Biochemist: The target is a VRR-NUC domain-containing protein from Paracoccus homiensis, and the site spans helices, a strand and nearby loops. The binder is a nanobody, numbered sequentially rather than by an antibody scheme.

Target sequence: MWRGRAGRRGRSPSGTKRRADLEGPIQRAVVDRLRFELPGAIVHHSPNEVPLDGEDVRAAIAKAKRNGMVPGFPDVVVVLACRPVTLFFEVKAEGGRETKAQRKLREAATSAGHLWAVVRSQTEAVACLDAWGIDRRGVTRT

Starting nanobody: EVQLVESGGGLVQAGGSLRLSCVASGIDIRTSTMAWYRQPPGNERDWVATIGGDRTLYADSVKGRFTVSRDNAKNTLYLQMNSLEPEDTATYYCWDLDDSIWGQGTLVTVSS

Here is the predicted structure of the unmutated complex.
Amino acid sequence: MWRGRAGRRGRSPSGTKRRADLEGPIQRAVVDRLRFELPGAIVHHSPNEVPLDGEDVRAAIAKAKRNGMVPGFPDVVVVLACRPVTLFFEVKAEGGRETKAQRKLREAATSAGHLWAVVRSQTEAVACLDAWGIDRRGVTRT
Amino acid sequence: EVQLVESGGGLVQAGGSLRLSCVASGIDIRTSTMAWYRQPPGNERDWVATIGGDRTLYADSVKGRFTVSRDNAKNTLYLQMNSLEPEDTATYYCWDLDDSIWGQGTLVTVSS
């Protein structure tokens, strides 16, 4: 069940682990909202985390890449029912930025005609749909 | 670092015109998808217009009255607003969709 309580802002010495904790609820809200707005679309969360327990970090990443993991792949992928375009959403907490790997993928995806955005809330994801002219529940764009 | 700064807002009478500017730094607007949004008093932000690549798109409520354009040499996005109505009263924001960066907004008040 989705909780409606506002998230707490935390300061963390490393930031990476704490930001991933903050991004999970945002990502779930984004997925839920996109499924509501786009009832015929496939909305998929890409599990990008590499399990690190009991393994060297470099070895774990190398194994994931050998199995087909693409560094920087976006958190949410949307396949539209009626258009031959894929939407990619990278979910970031406040202050989060795209990595170099993410930027390379964004350039490749957008050059191929797909749509990519960084979003910090489910409301921003809906804003992207509108700005891209994508029809959504009760709203038709031309 | 990406920054967007809107300007050009103010008080204008119904039927009047106003041009808003959004100066970008840290990105090249030629390769970015940029949009204008507005937030009427007490309401959520509404999409106004998008420019990206070769495409421009407009919300139905502003189509024919507003024009989005850009000056690549000045790295500046413009919104030309004509035939303004009191319903156009809002804080106007530019947004870089690629980086999820918003400007601070510029207030437009249209008096009857």
């Amino acid at each position: 069940m989705w909780r409606g309580r506002a998230g707490r802002r935390g300061r963390s010495p490393s930031g990476t682990k704490r930001r991933a904790d903050l991004e999970g609820p945002i990502q779930r809200a984004v997925v839920d909202r996109l499924r509501f707005e786009l009832p015929g679309a496939i909305v998929h969360h890409s599990p990008n985390e590499v399990p690190l327990d009991g393994e060297d970090v470099r070895a774990a990443i190398a194994k994931a890449k050998r199995n087909g993991m693409v560094p920087g792949f976006p958190d949410v992928v949307v396949v539209l029912a009626c258009r031959p375009v894929t939407l990619f959403f990278e979910v970031k907490a406040e202050g989060g930025r795209e990595t170099k790997a993410q930027r390379k993928l964004r350039e490749a995806a957008t050059s191929a005609g797909h749509l990519w955005a960084v979003v910090r809330s489910q409301t921003e994801a809906v804003a992207c749909l509108d700005a891209w002219g994508i029809d959504r529940r009760g709203v038709t764009r031309t | 670092e990406v920054q967007l700064v809107e300007s050009g807002g103010g008080l204008v009478q119904a039927g009047g015109s106003l041009r808003l500017s959004c100066v970008a730094s840290g990105i090249d607007i030629r390769t970015s998808t940029m949009a204008w949004y507005r937030q009427p008093p007490g309401n959520e932000r509404d999409w106004v217009a998008t420019i990206g690549g070769d495409r421009t798109l407009y919300a139905d409520s502003v189509k024919g009255r507003f024009t989005v354009s850009r000056d690549n040499a000045k790295n500046t996005l413009y919104l030309q607003m004509n035939s303004l109505e009191p319903e156009d009263t809002a804080t106007y924001y530019c947004w870089d969709l690629d980086d999820s960066i918003w400007g601070q907004g510029t207030l437009v008040t249209v008096s009857s």

How do they meet?

Structural biologist: All structures and outcomes here are computed, not measured. Nanobody residues Y37, W47, T50, W95 and L97 cover the target helix running from E124 to W132. In CDR3, S100 reaches the target strand at V118, and D98 pairs with target R106. Framework W102 hydrogen-bonds to target E124.

Biochemist: Each trial mutates the best design so far, the parent sequence. The first makes W95V and S100T in CDR3. W95 rests on target E124, A127 and C128, while S100 touches target V118 and hydrogen-bonds to its backbone and to E124. What's the likely effect?

Structural biologist: Likely a large loss in binding. No reliable binding orientation emerges. Valine may cover too little of the helix, or threonine's methyl may crowd the strand, but the pair can't be separated.

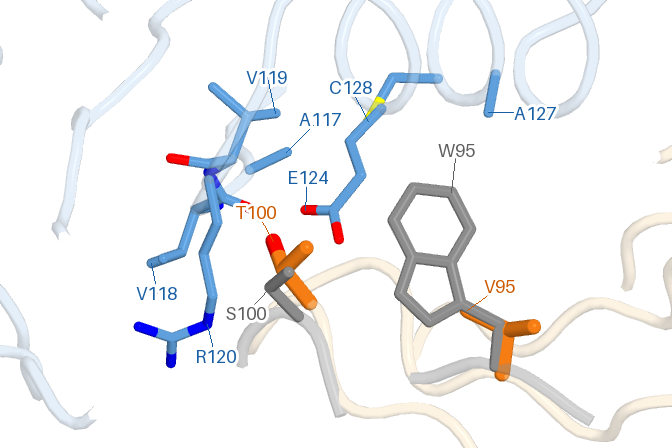
W95V and S100T overlaid on the parent pose, with old side chains gray, new ones orange and target residues, including V118, E124 and C128, blue. Throughout, dashed lines are the polar contacts of just the one model drawn; a bond that most other predictions lack is treated as absent in the text.

Biochemist: A35, in CDR1, only grazes target A131. Is the A35I variant worth pursuing for binding?

Structural biologist: No, it's predicted to bind worse, and its placement is uncertain. I infer there is little room for a branched side chain beside that helix.

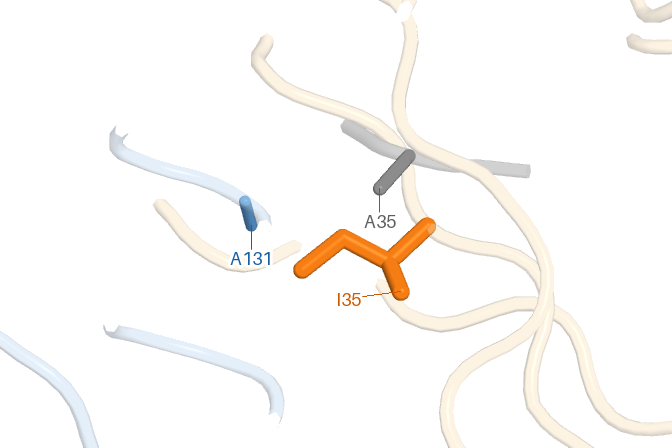
A35I beside target A131.

Biochemist: Next, A35E comes with T50M in CDR2. T50 sits against target A131 and hydrogen-bonds to its backbone. Do these mutations make the nanobody less effective at binding?

Structural biologist: Yes, far less effective in the prediction, with no dependable complex. Glutamate may bury a charge in a tight space, and methionine lacks threonine's hydrogen-bonding hydroxyl. Either could be responsible.

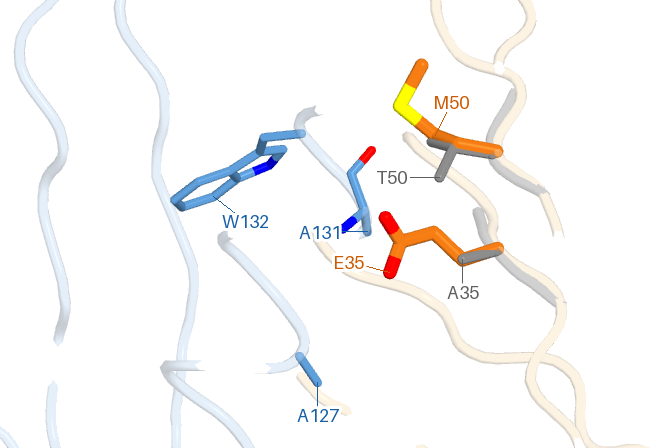
A35E and T50M overlaid on the parent pose near target A127, A131 and W132.

Biochemist: L57, in CDR2, brushes target A131, W132 and G133, and S100 contacts target V118 and E124. What's the likely effect of L57F with S100I?

Structural biologist: Likely a large loss in binding. The nanobody can't be placed confidently. Both side chains grow and the serine hydroxyl disappears, so crowding and lost hydrogen bonds are plausible causes.

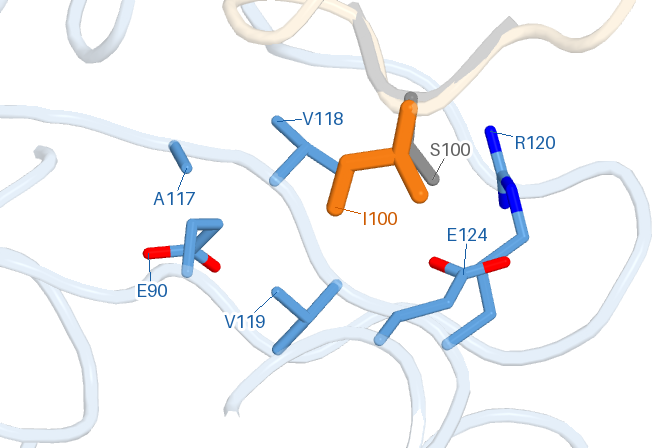
S100I overlaid on the parent pose near target V118, R120 and E124.

Biochemist: W95K alone replaces the ring lying on target E124, A127 and C128. Is that variant worth pursuing?

Structural biologist: No, it's expected to bind far worse, and its contacts are unresolved. This isolates position 95. Lysine could in principle pair with target E124, but a thin, charged chain apparently can't replace a broad aromatic surface.

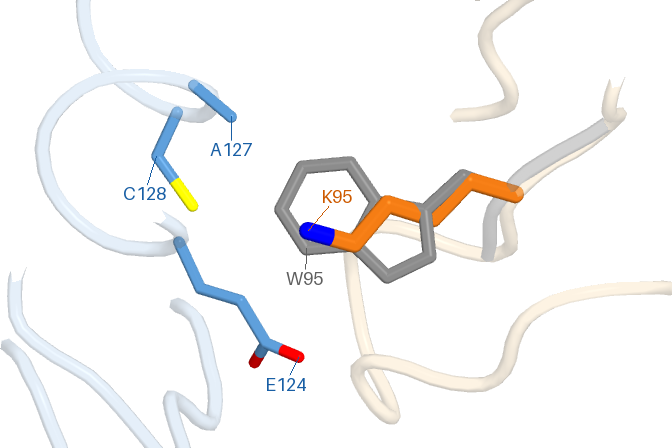
W95K overlaid on the parent pose against target E124, A127 and C128.

Biochemist: T50 bonds to the backbone of target A131, while D99 in CDR3 sits near a like charge, target E98. Does T50F with D99E weaken binding?

Structural biologist: Yes, predicted binding is far weaker, without a trustworthy orientation. Phenylalanine adds bulk and can't keep that hydrogen bond, while glutamate retains the negative charge. I suspect position 50, though neither mutation is tested alone.

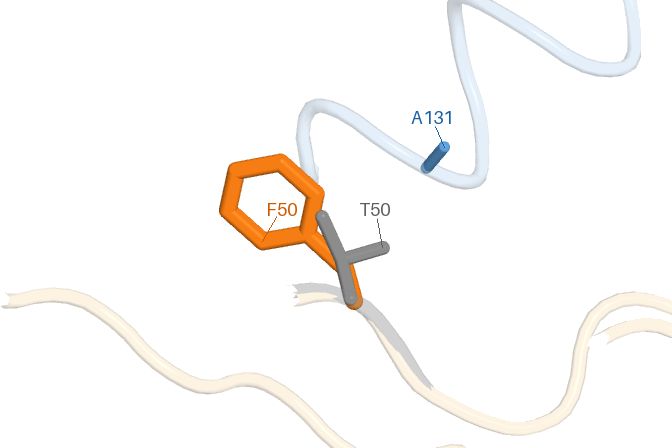
T50F overlaid on the parent pose beside target A131.

Biochemist: W95N and S100F change the residues lying on the target helix and on target V118, respectively. What's the likely effect?

Structural biologist: Likely a large drop in binding, with no clear arrangement of the partners. Small, polar asparagine probably leaves the helix uncovered, and a phenyl ring may not fit where serine sits.

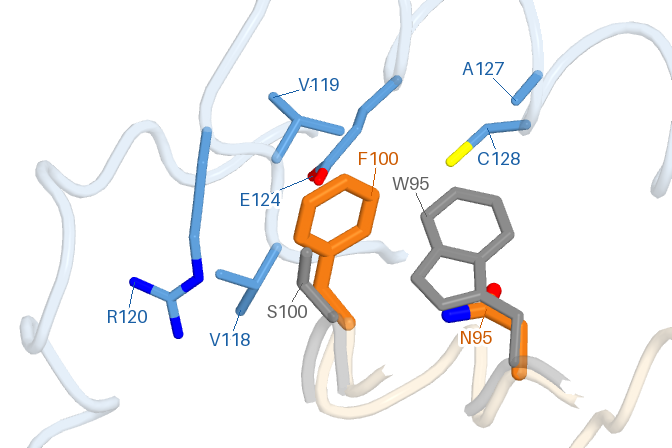
W95N and S100F overlaid on the parent pose near target V118, E124 and C128.

Biochemist: Now S100F, beside target V118, comes with W95L, putting a hydrophobic replacement over target A127 and C128. Is this variant worth pursuing?

Structural biologist: No, modelled binding is far worse, and the geometry is unreliable. Hydrophobicity alone may be insufficient at 95, although S100F could be masking any difference between leucine and asparagine.

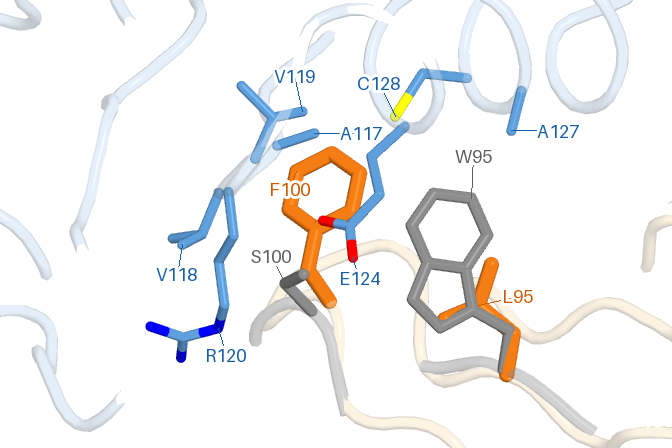
W95L and S100F overlaid on the parent pose near target V118, A127 and C128.

Biochemist: The parent sequence is still the starting one. T33, in CDR1, has no stable target contact, and S100 hydrogen-bonds to target V118 and E124. Does T33A with S100G make the nanobody less effective?

Structural biologist: No, it's predicted to bind more effectively, and both mutations enter the parent sequence. A33 has no stable contact either. G100 gives up serine's contacts and hydrogen-bonds through its backbone to target R120, while nanobody L97 loses its packing against target A131. Glycine may let CDR3 settle differently along the strand, but an indirect contribution from T33A remains possible.

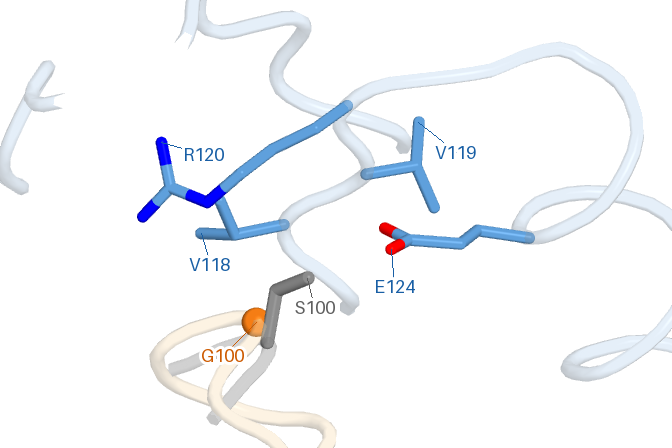
S100G near target V118, V119, R120 and E124.

Biochemist: Neither T31 nor S32, in CDR1, touches the target consistently. What's the likely effect of T31D with S32Y?

Structural biologist: Likely a large loss in binding, so neither is carried forward. There is no convincing complex, and the old contacts don't explain why.

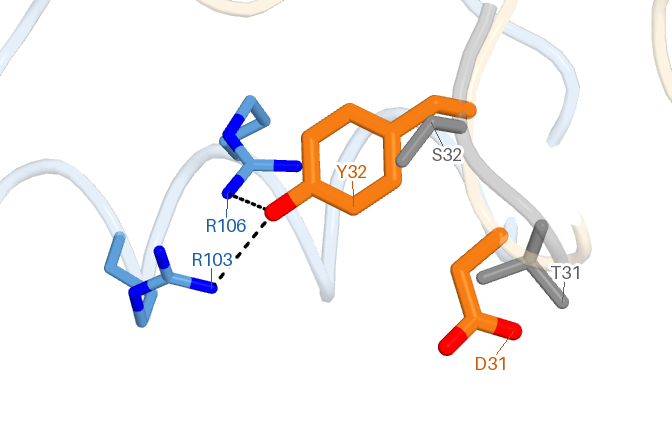
T31D and S32Y near target R103 and R106.

Biochemist: W95 still covers target E124, A127 and C128, and the G100 backbone bonds to target R120. Is W95Q with G100V worth pursuing?

Structural biologist: No, it's computed to bind far worse, with no settled orientation. Losing the tryptophan could be enough, as W95K suggests. Valine may also restrict a backbone shape that glycine allows.

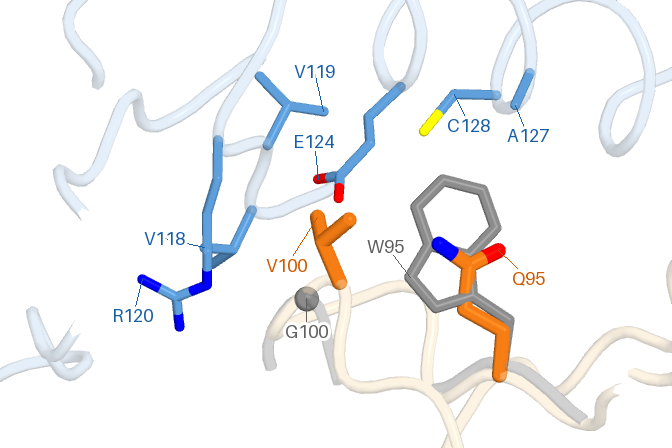
W95Q and G100V overlaid on the parent pose near target R120, E124 and C128.

Biochemist: D98, in CDR3, lies against target R106 and forms a salt bridge with it. Does D98Y render the nanobody less effective at binding?

Structural biologist: No, far more effective by prediction, and it joins the parent sequence. Y98 packs against target R106, T110 and W116, although nanobody W47 loses contact with target R141. The ring probably covers a patch that aspartate is too short and polar to use, outweighing the lost salt bridge. As a lone mutation, it earns the credit.

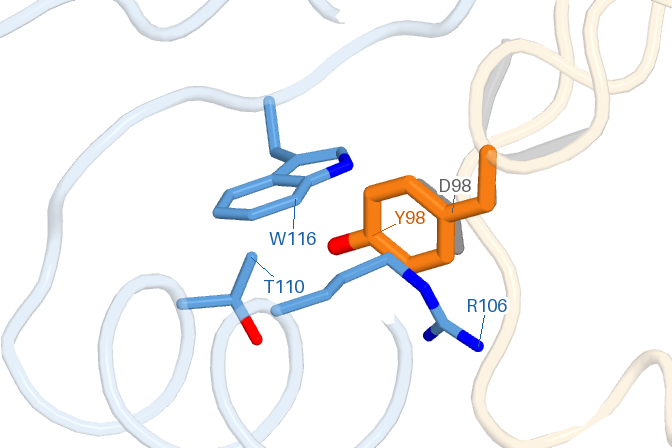
D98Y with target R106, T110 and W116.

Biochemist: S32 in CDR1 and G52 in CDR2 both lack persistent target contacts. What's the likely effect of S32Y with G52R?

Structural biologist: Likely a gain in binding, and both are kept. Y32 hydrogen-bonds to target R106, and R52 leans on target L115, presumably using its hydrocarbon stretch. Either could help by widening the interface. Since Y32 is accommodated here, T31D looks the likelier cause of the earlier loss, though the parent sequence has also changed.

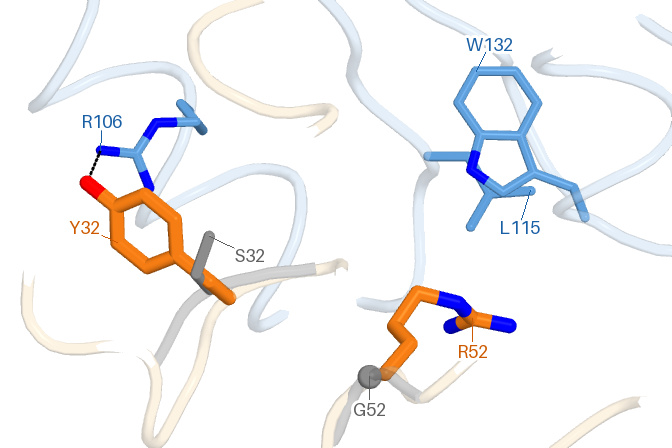
S32Y and G52R with target R106, L115 and W132.

Biochemist: R52 now touches target L115, and Y98 covers target R106, T110 and W116. Is R52W with Y98T worth pursuing?

Structural biologist: No, it's predicted to bind worse. W52 touches target L115 and W132, and nanobody L97 picks up target C128, but T98 keeps only target R106. The added packing apparently fails to make up for losing the tyrosine's coverage, though R52W isn't assessed separately.

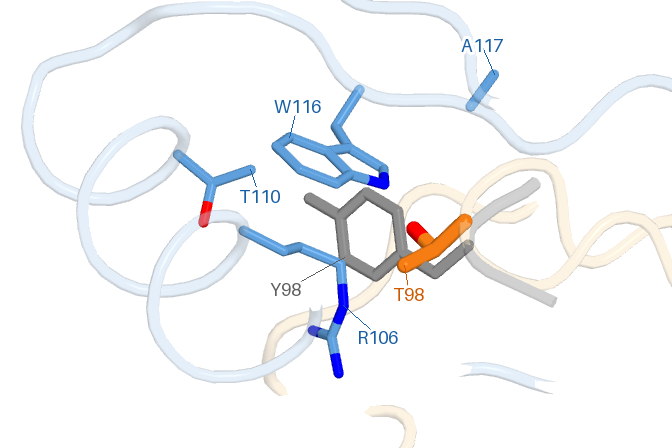
Y98T near target R106, T110, W116 and A117.

Biochemist: In the same parent sequence, A35 lightly touches target A131, and Y98 lies on target R106, T110 and W116. Does A35L with Y98F make binding less effective?

Structural biologist: Yes, far less effective as modelled, and no new contacts can be trusted. Phenylalanine keeps the ring, and every other enlargement at 35 accompanies a loss, so I suspect crowding by leucine. A role for the tyrosine hydroxyl isn't excluded.

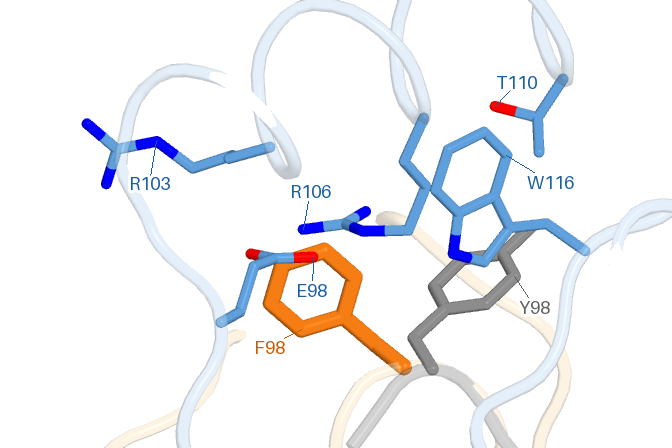
Y98F overlaid on the parent pose near target R106, T110 and W116.

Biochemist: Which design comes out best overall?

Structural biologist: The one carrying S32Y, T33A, G52R, D98Y and S100G. It's predicted to bind far better than the starting nanobody, with a confidently modelled interface.

Final sequence: EVQLVESGGGLVQAGGSLRLSCVASGIDIRTYAMAWYRQPPGNERDWVATIRGDRTLYADSVKGRFTVSRDNAKNTLYLQMNSLEPEDTATYYCWDLYDGIWGQGTLVTVSS

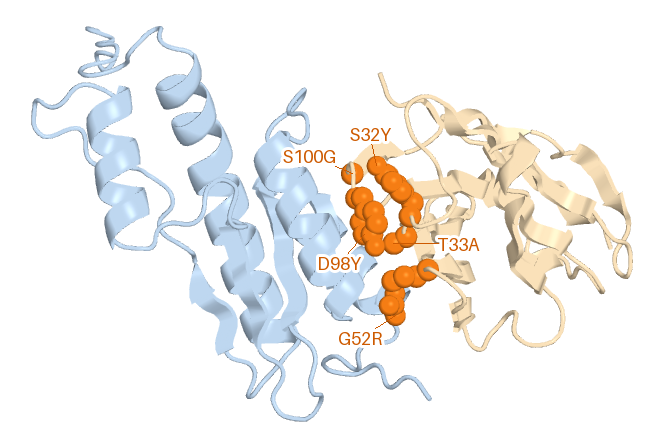
The final complex, with the target pale blue, the nanobody pale orange and side chains that differ from the start as orange spheres.

Biochemist: So what does this target want from a binder?

Structural biologist: The predictions favor aromatic cover for the target helix from E124 to W132. Nanobody W95 supplies it alongside Y37 and W47, with L97 adding hydrophobic packing and Y37, T50 and W102 adding hydrogen bonds. The clearest gain is tyrosine at 98, spread over target R106, T110 and W116.

Along the strand and adjoining loop, they favor backbone hydrogen bonds, from nanobody L97 to target V118 and from D99 and G100 to target R120. Glycine suits position 100, at least alongside A33. Tyrosine at 32 and arginine at 52 are favored as a pair, reaching target R106 and L115.

They argue against replacing W95 or enlarging A35. On the weaker evidence of paired mutations, they also discourage bulky residues at 50 or 100, aspartate at 31, and trading the ring at 98 for a small side chain.